# Side-chain replacements in a nanobody against CutA

The target was the divalent-cation tolerance protein CutA from Campylobacterota. The site on it combined helices, strands and loops, with several acidic and aromatic side chains.

Target sequence, which may be one domain of the protein: MKVSDYCTITTTTDNQENVELITQTLLQKELAACVQTSSIESSYRWRGKIITSKEIRLDIKTKVSLFDEVKEAIEALHTYDVPEILMIKIDAASHNYLHWIDDETVKPHYTETVTDALLQKL

Starting nanobody (VHH), 120 residues: QVQLVESGGGLVQPGGSLRLSCAASGFTLGDYASSWVRQAPGEGFEWVSSIRKSGKIYDGDSAKGRFTTSRDDAKNTLYLQMSNLQPEDTGVYYCATALQEDPRTSTMSWGQGTQVTVSS

Structure prediction before any mutation:
Amino acid sequence: MKVSDYCTITTTTDNQENVELITQTLLQKELAACVQTSSIESSYRWRGKIITSKEIRLDIKTKVSLFDEVKEAIEALHTYDVPEILMIKIDAASHNYLHWIDDETVKPHYTETVTDALLQKL
Amino acid sequence: QVQLVESGGGLVQPGGSLRLSCAASGFTLGDYASSWVRQAPGEGFEWVSSIRKSGKIYDGDSAKGRFTTSRDDAKNTLYLQMSNLQPEDTGVYYCATALQEDPRTSTMSWGQGTQVTVSS
């Protein structure tokens, strides 16, 4: 187990139904161990003005190997044309927390594929 | 006024097919992302499929291999073609469109739903 195999993925939305759909989908598909939410304010330019809006930030605790699947789920469900989807690798973490992420997420199939299973039986 | 109206639901036998429609008024569907979402009796909402502004389609696990999502821009209508329906597909089917107003502000518009019942 290497700490660099684990990450937080962030996205933001202004829509509570979107939070719920993304969270349920990621947890049901075992693509994340945990989805944490926080209330934020975002400021950005739009049509020559600076806009401030309220959003909800999702912090998704998972493995680096699952980034593409998490990204695809967010892209499928998100209300924005260009959602935030950022991966931040973990530099240090408690051992038991990383084990919990492993336990709650889909395993890579490097140990069990049909081909690998046939080879191991020999 | 922004409105989504689902239709095409009904009673069908297992293995049957239905085509659901979601007619939009007050806005252009092709300018926004839209989704099909369903709710079975006693269950929470389940995402079925989405189509992005670009036309890219994402299918949830329940849709893969059986359901096809499409958008007819000339009719301003979203479709869900369902085949090989099973009792587990029973529920109310909703369309929802994300009406994005700026890069980080959106409003979800939902239809009232159409009932799909699969039973022998």
């Amino acid at each position: 187990m290497k700490v660099s195999d684990y990450c937080t993925i962030t996205t933001t939305t202004d829509n509570q139904e979107n939070v719920e759909l993304i969270t349920q989908t990621l947890l049901q598909k075992e693509l994340a161990a945990c989805v944490q939410t926080s209330s934020i304010e975002s400021s950005y330019r739009w049509r020559g003005k600076i806009i401030t809006s309220k959003e909800i930030r999702l912090d998704i605790k998972t493995k680096v190997s699952l980034f593409d699947e998490v990204k695809e789920a967010i892209e499928a469900l998100h209300t924005y044309d260009v959602p935030e989807i950022l991966m931040i690798k973990i530099d240090a973490a408690s051992h038991n927390y990383l084990h919990w992420i492993d336990d709650e997420t889909v395993k890579p199939h490097y140990t069990e594929t049909v081909t690998d299973a046939l080879l191991q039986k020999l | 006024q922004v409105q989504l109206v689902e239709s095409g639901g009904g009673l069908v036998q297992p293995g049957g097919s239905l085509r659901l429609s979601c007619a939009a008024s007050g806005f252009t569907l092709g300018d926004y992302a839209s989704s099909w979402v369903r709710q079975a009796p006693g269950e929470g909402f389940e995402w079925v499929s989405s189509i992005r502004k670009s036309g890219k389609i994402y299918d949830g696990d329940s849709a893969k291999g059986r359901f096809t999502t499409s958008r007819d821009d000339a009719k301003n209508t979203l479709y869900l073609q369902m085949s090989n329906l099973q009792p587990e597909d029973t529920g109310v089917y909703y369309c929802a469109t994300a009406l994005q107003e700026d890069p980080r502000t959106s409003t979800m518009s939902w239809g009232q739903g159409t009932q799909v019942t699969v039973s022998s």

Every statement about binding here rests on a prediction, and the structures too were computed rather than measured. Residues are numbered sequentially along each chain, without an antibody numbering scheme. Target residues are marked as CutA's, and all others belong to the nanobody.

## Design 1: Q100K

Q100, in the CDR3 loop, lay against CutA Y80 and hydrogen-bonded to the backbone of CutA D81. Its replacement with lysine was predicted to destabilize the complex greatly, and the starting design remained the running best. No reliable binding arrangement emerged. Lysine probably could not reproduce the reach and hydrogen-bond geometry of the neutral amide.

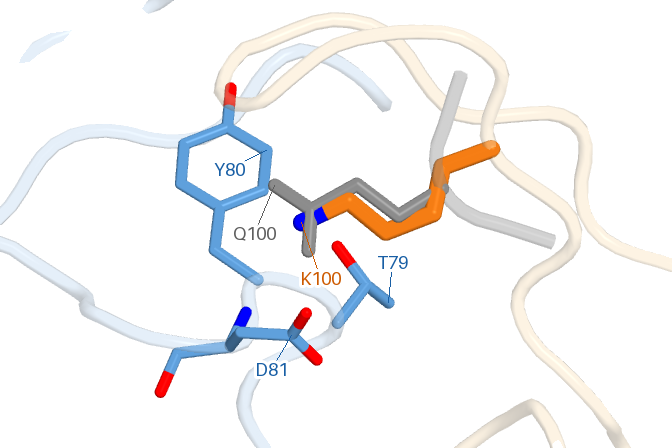
Q100K, with the old side chain in gray, the new one in orange, and CutA T79, Y80 and D81 in blue. Only one of the repeated predictions is pictured each time, with dashes for its possible hydrogen bonds; the text counts only contacts that most of the models share.

## Design 2: R104Y

R104 in CDR3 rested against CutA Y44, E55 and Y80, with hydrogen bonds from its backbone to CutA Y80 and from its side chain to the backbone of CutA V82. With tyrosine, predicted binding was essentially unchanged, and arginine was retained. The ring preserved all these contacts except the bond to CutA V82, while R52 gained one to the backbone of CutA D81. Either large side chain apparently covered this surface adequately.

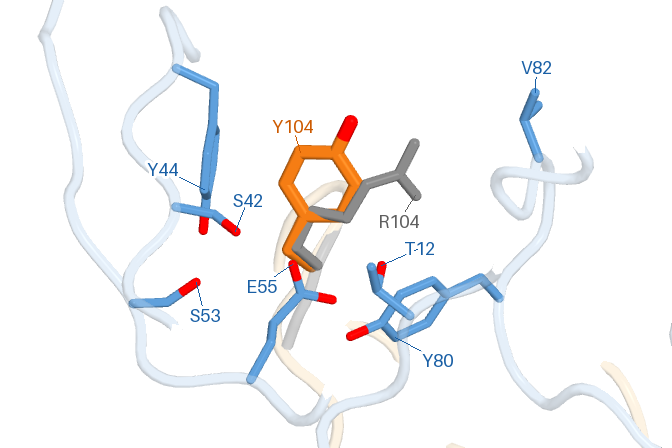
R104Y beside CutA Y44, E55, Y80 and V82.

## Design 3: R52W

R52 in CDR2 lay along CutA E75 and hydrogen-bonded to the backbone of CutA E75, H78 and Y80. Predicted affinity fell sharply with tryptophan, which was discarded. The nanobody could not be placed with confidence. A rigid indole presumably could not substitute for a guanidinium group, which can donate hydrogen bonds to several carbonyls at once.

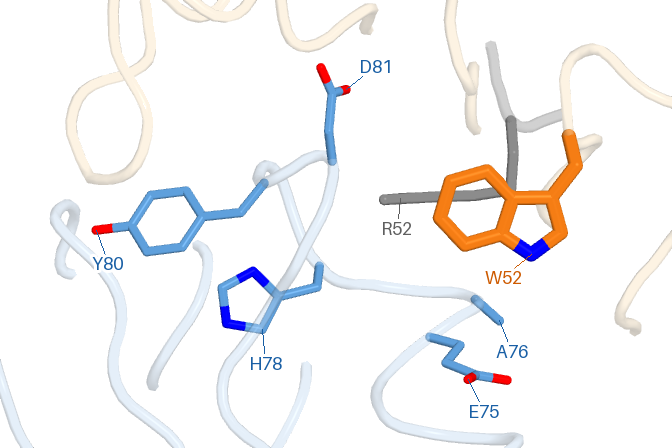
R52W beside CutA E75, H78 and Y80.

## Design 4: S106N

S106 in CDR3 hydrogen-bonded to CutA D14 and T79 through its hydroxyl, and to CutA D14 through its backbone. Asparagine was predicted to impair binding and was not kept. It pressed against CutA D14, T79 and Y80 but lost the side-chain bond to CutA D14, and Q100 lost its packing with CutA Y80. These losses seemed to outweigh a new salt bridge between K56 and CutA E72.

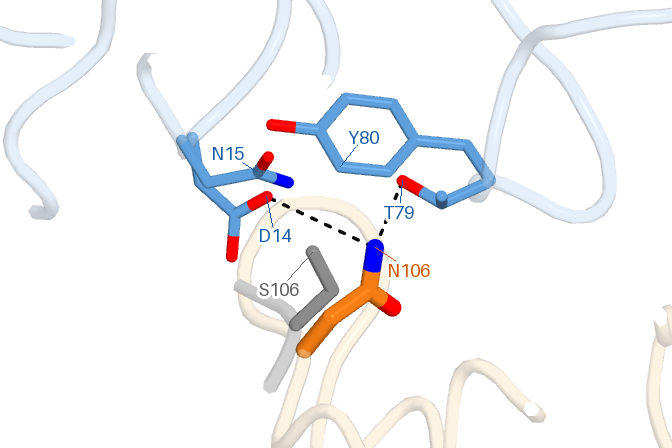
S106N among CutA D14, N15, T79 and Y80.

## Design 5: E101R

E101 in CDR3 only grazed CutA W46. Arginine was predicted to improve binding, and this design became the running best. The new side chain made equally little contact, so contacts did not explain the gain. Reversing the charge may have suited the generally acidic site.

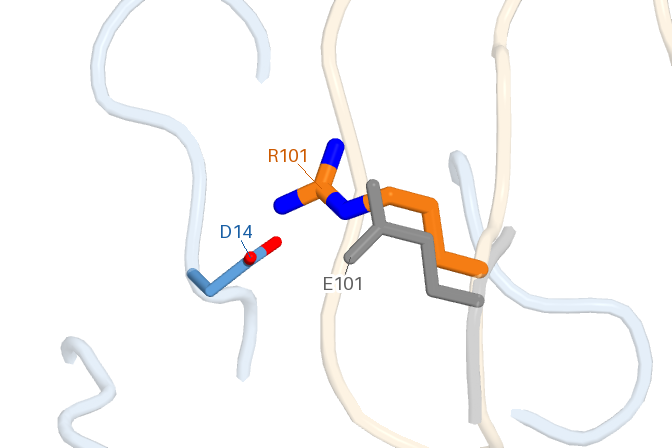
E101R shown with CutA D14.

## Design 6: Y58K

The ring of Y58 in CDR2 lay across helical residues E72, E75 and A76 of CutA. Lysine was predicted to diminish binding greatly, so tyrosine stayed. Lysine touched only CutA A76. In addition, R52 lost its bonds to the backbone of CutA H78 and Y80, and P103 its contact with CutA Y44. A positive charge near the glutamates was apparently no substitute for a broad ring.

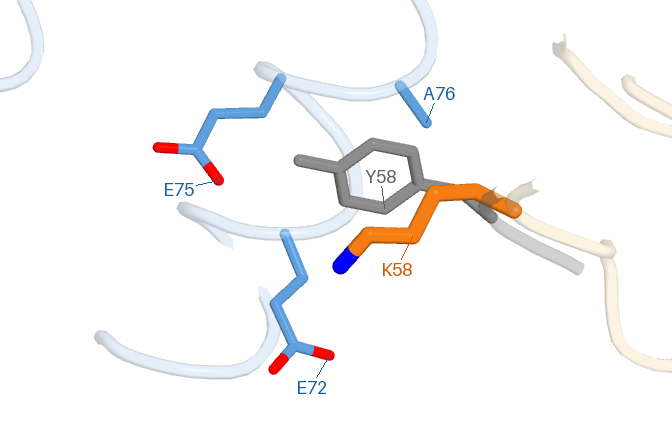
Y58K beside CutA E72, E75 and A76.

## Design 7: R101D

R101 had only marginal contact with CutA W46. Predicted binding was reduced when aspartate took its place, and the running best kept arginine. The contact remained marginal. Both acidic residues had now fared worse than arginine, which suggested a longer-range electrostatic effect.

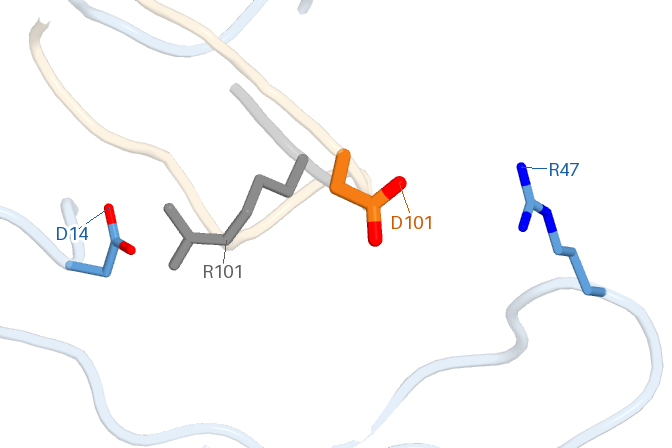
R101D shown with CutA D14 and R47.

## Design 8: S106Y

In the running best, S106 bonded to CutA D14 and T79 and also touched CutA Y80. Tyrosine was predicted to destabilize the complex severely and was rejected. No dependable model of the complex resulted. Although tyrosine has a hydroxyl, its ring probably held that group too far out to reach serine's partners.

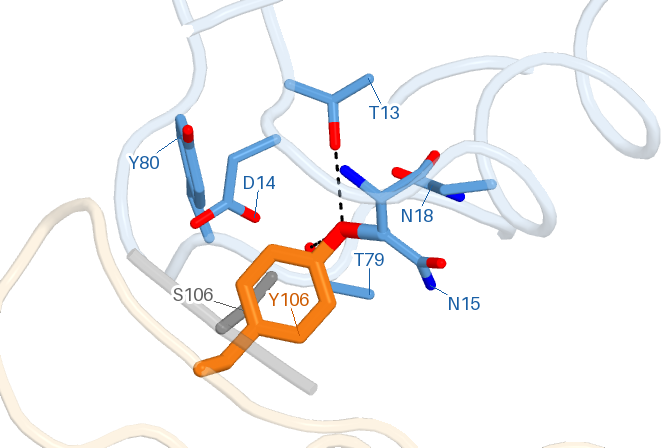
S106Y among CutA D14, N15, N18, T79 and Y80.

## Design 9: D102R

D102 in CDR3 hydrogen-bonded to CutA Y44 and contacted both that residue and CutA W46. Predicted affinity rose with arginine, which joined E101R in the running best. R102 kept only the packing against CutA W46, while the backbone of R104 gained a hydrogen bond to CutA Y44. The benefit may have come from this adjustment, from the added positive charge, or from both.

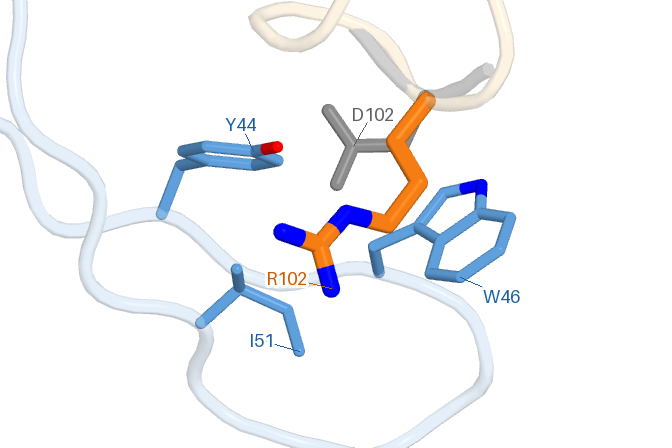
D102R beside CutA Y44, W46 and I51.

## Design 10: S106L

S106 still linked CutA D14 and T79 and lay against CutA Y80. With leucine, predicted binding was greatly reduced, and serine was retained. The nanobody's placement became uncertain. Leucine's branched side chain cannot form hydrogen bonds and probably crowded this polar spot.

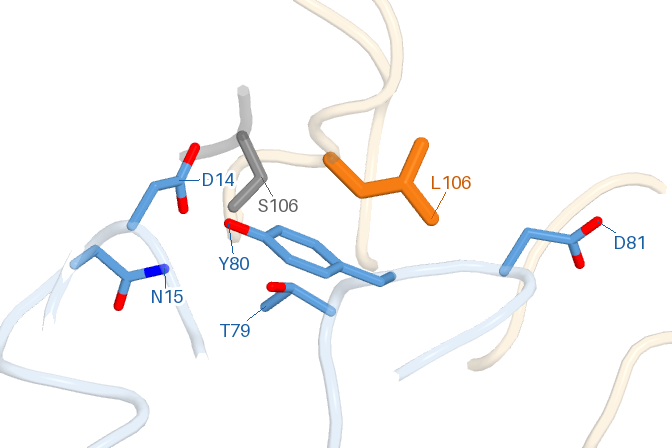
S106L among CutA D14, N15, T79 and Y80.

## Design 11: A98D

The methyl group of A98 in CDR3 sat against CutA T79. Aspartate was predicted to impair binding severely and was dropped. There was no trustworthy structure to inspect, but a larger, charged group would plausibly be costly to bury so close to the target.

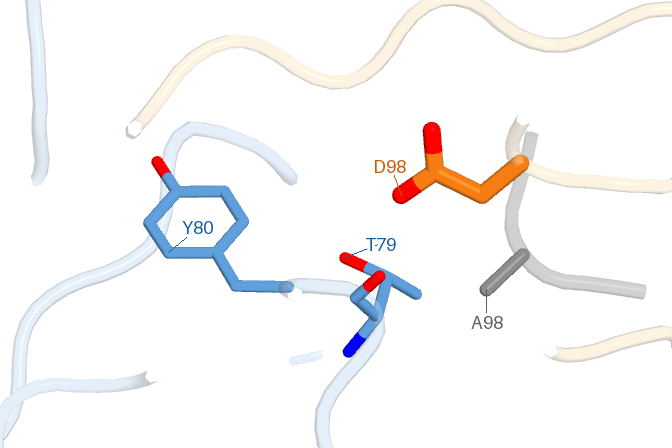
A98D beside CutA T79 and Y80.

## Design 12: S106F

Phenylalanine next replaced S106, the partner of CutA D14, T79 and Y80. Predicted affinity fell steeply, leaving the running best as it was. The prediction gave no convincing bound arrangement. Tyrosine and leucine had behaved alike, pointing to excess bulk and the loss of serine's hydrogen bonds as likely causes.

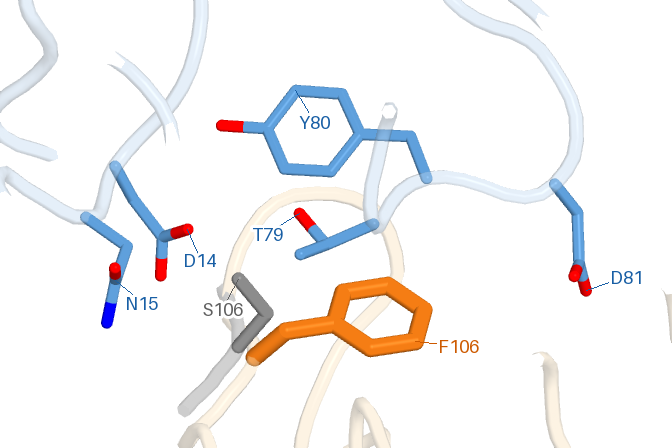
S106F among CutA D14, N15, T79 and Y80.

## Design 13: A98G

Replacing A98 with glycine removed the methyl group that touched CutA T79. This was predicted to stabilize the complex, and the replacement was carried forward with E101R and D102R. G98 scarcely reached CutA T79, so no added contact accounted for the gain. Extra room or backbone freedom may have let CDR3 settle more favorably, consistent with the poor result for aspartate.

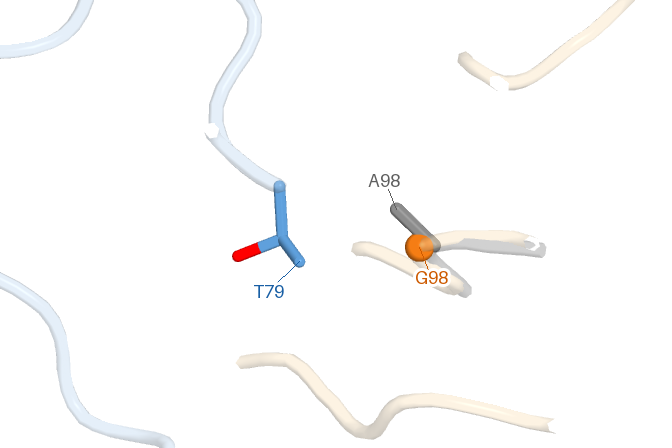
A98G beside CutA T79.

## Design 14: T107H

T107 in CDR3 merely brushed CutA N15. Histidine left predicted binding about the same and was not adopted. It too made little contact, while S106 gained a hydrogen bond to CutA N15 and M108 lost its packing there. These shifts may have offset each other.

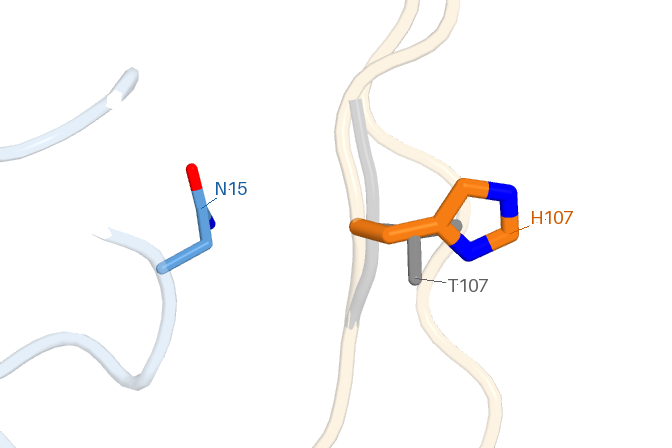
T107H beside CutA N15.

## Design 15: R102K

R102 leaned against CutA W46. Predicted affinity held roughly steady with lysine, and arginine remained in place. Lysine made the same contact, suggesting that a long, positive side chain sufficed without a guanidinium group.

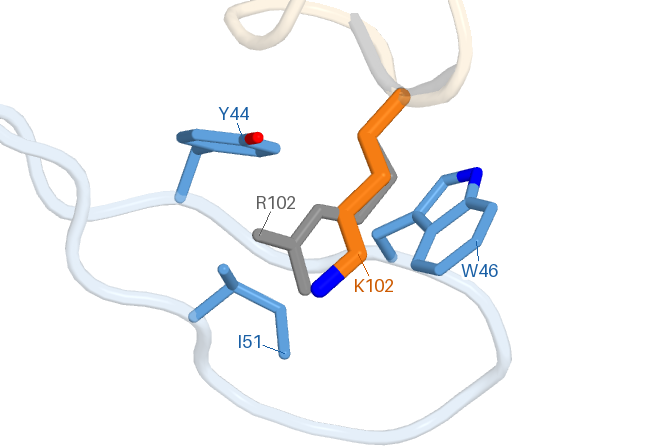
R102K beside CutA Y44, W46 and I51.

## Design 16: Y58F

Y58 covered CutA E72, E75 and A76, and in the running best it also hydrogen-bonded to CutA E75. Predicted binding was practically unchanged with phenylalanine, so tyrosine was kept. F58 preserved the packing without the hydrogen bond. Together with Y58K, this implied that the ring mattered more than its hydroxyl.

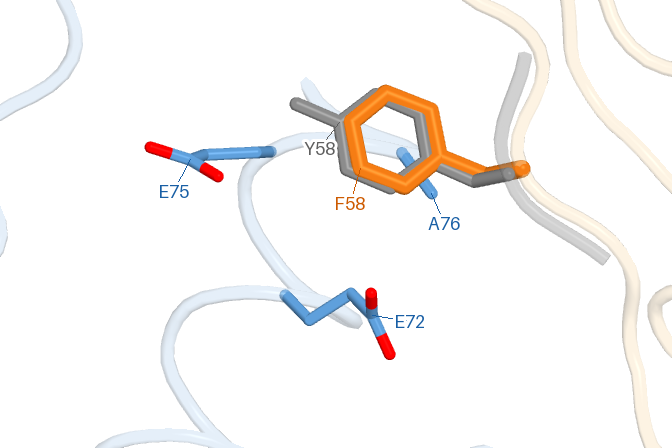
Y58F beside CutA E72, E75 and A76.

## The final design: A98G, E101R and D102R

Design 13 was the best overall. Its three replacements, all in CDR3, were together predicted to boost binding greatly over the starting nanobody, and its interface was modelled with confidence.

Final sequence: QVQLVESGGGLVQPGGSLRLSCAASGFTLGDYASSWVRQAPGEGFEWVSSIRKSGKIYDGDSAKGRFTTSRDDAKNTLYLQMSNLQPEDTGVYYCATGLQRRPRTSTMSWGQGTQVTVSS

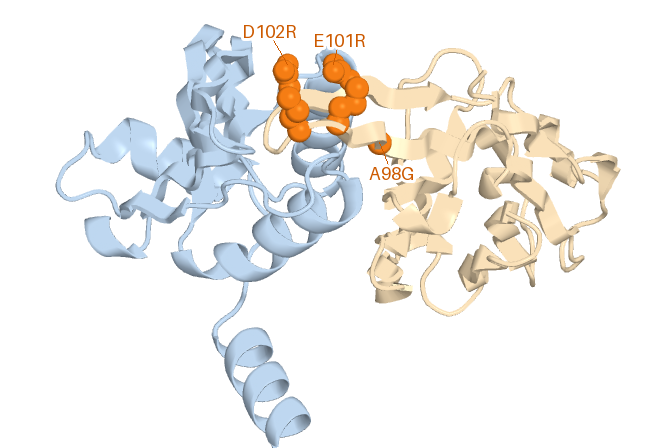
The final complex, with CutA in pale blue, the nanobody in pale orange, and the side chains that differ from the start as orange spheres.

In this model, CDR2 and the framework met the target's helices. S50 hydrogen-bonded to the backbone of CutA A76, W47 lay against CutA T25, A76 and L77, and V37 and W110 joined CDR3's M108 around CutA L21. Salt bridges linked K53 to CutA D81 and D61 to CutA K29. None of these nanobody positions was varied, so their preferences remained untested.

Among the positions tested, the predictions favored closely fitting polar groups around CutA's loop from H78 to D81: arginine at 52 and glutamine at 100 to bond with the target's backbone, and serine at 106 to bridge CutA D14 and T79. They also favored an aromatic ring at 58, glycine at 98, arginine over acidic residues at 101, and arginine or lysine at 102. Position 104 accepted arginine or tyrosine, and 107 threonine or histidine.

The predictions argued against enlarging 106, placing tryptophan at 52, and using acidic residues at 98, 101 or 102. They also disfavored lysine at 58 and 100. Even at this acidic site, positive charge was predicted to help only where it replaced an acidic side chain.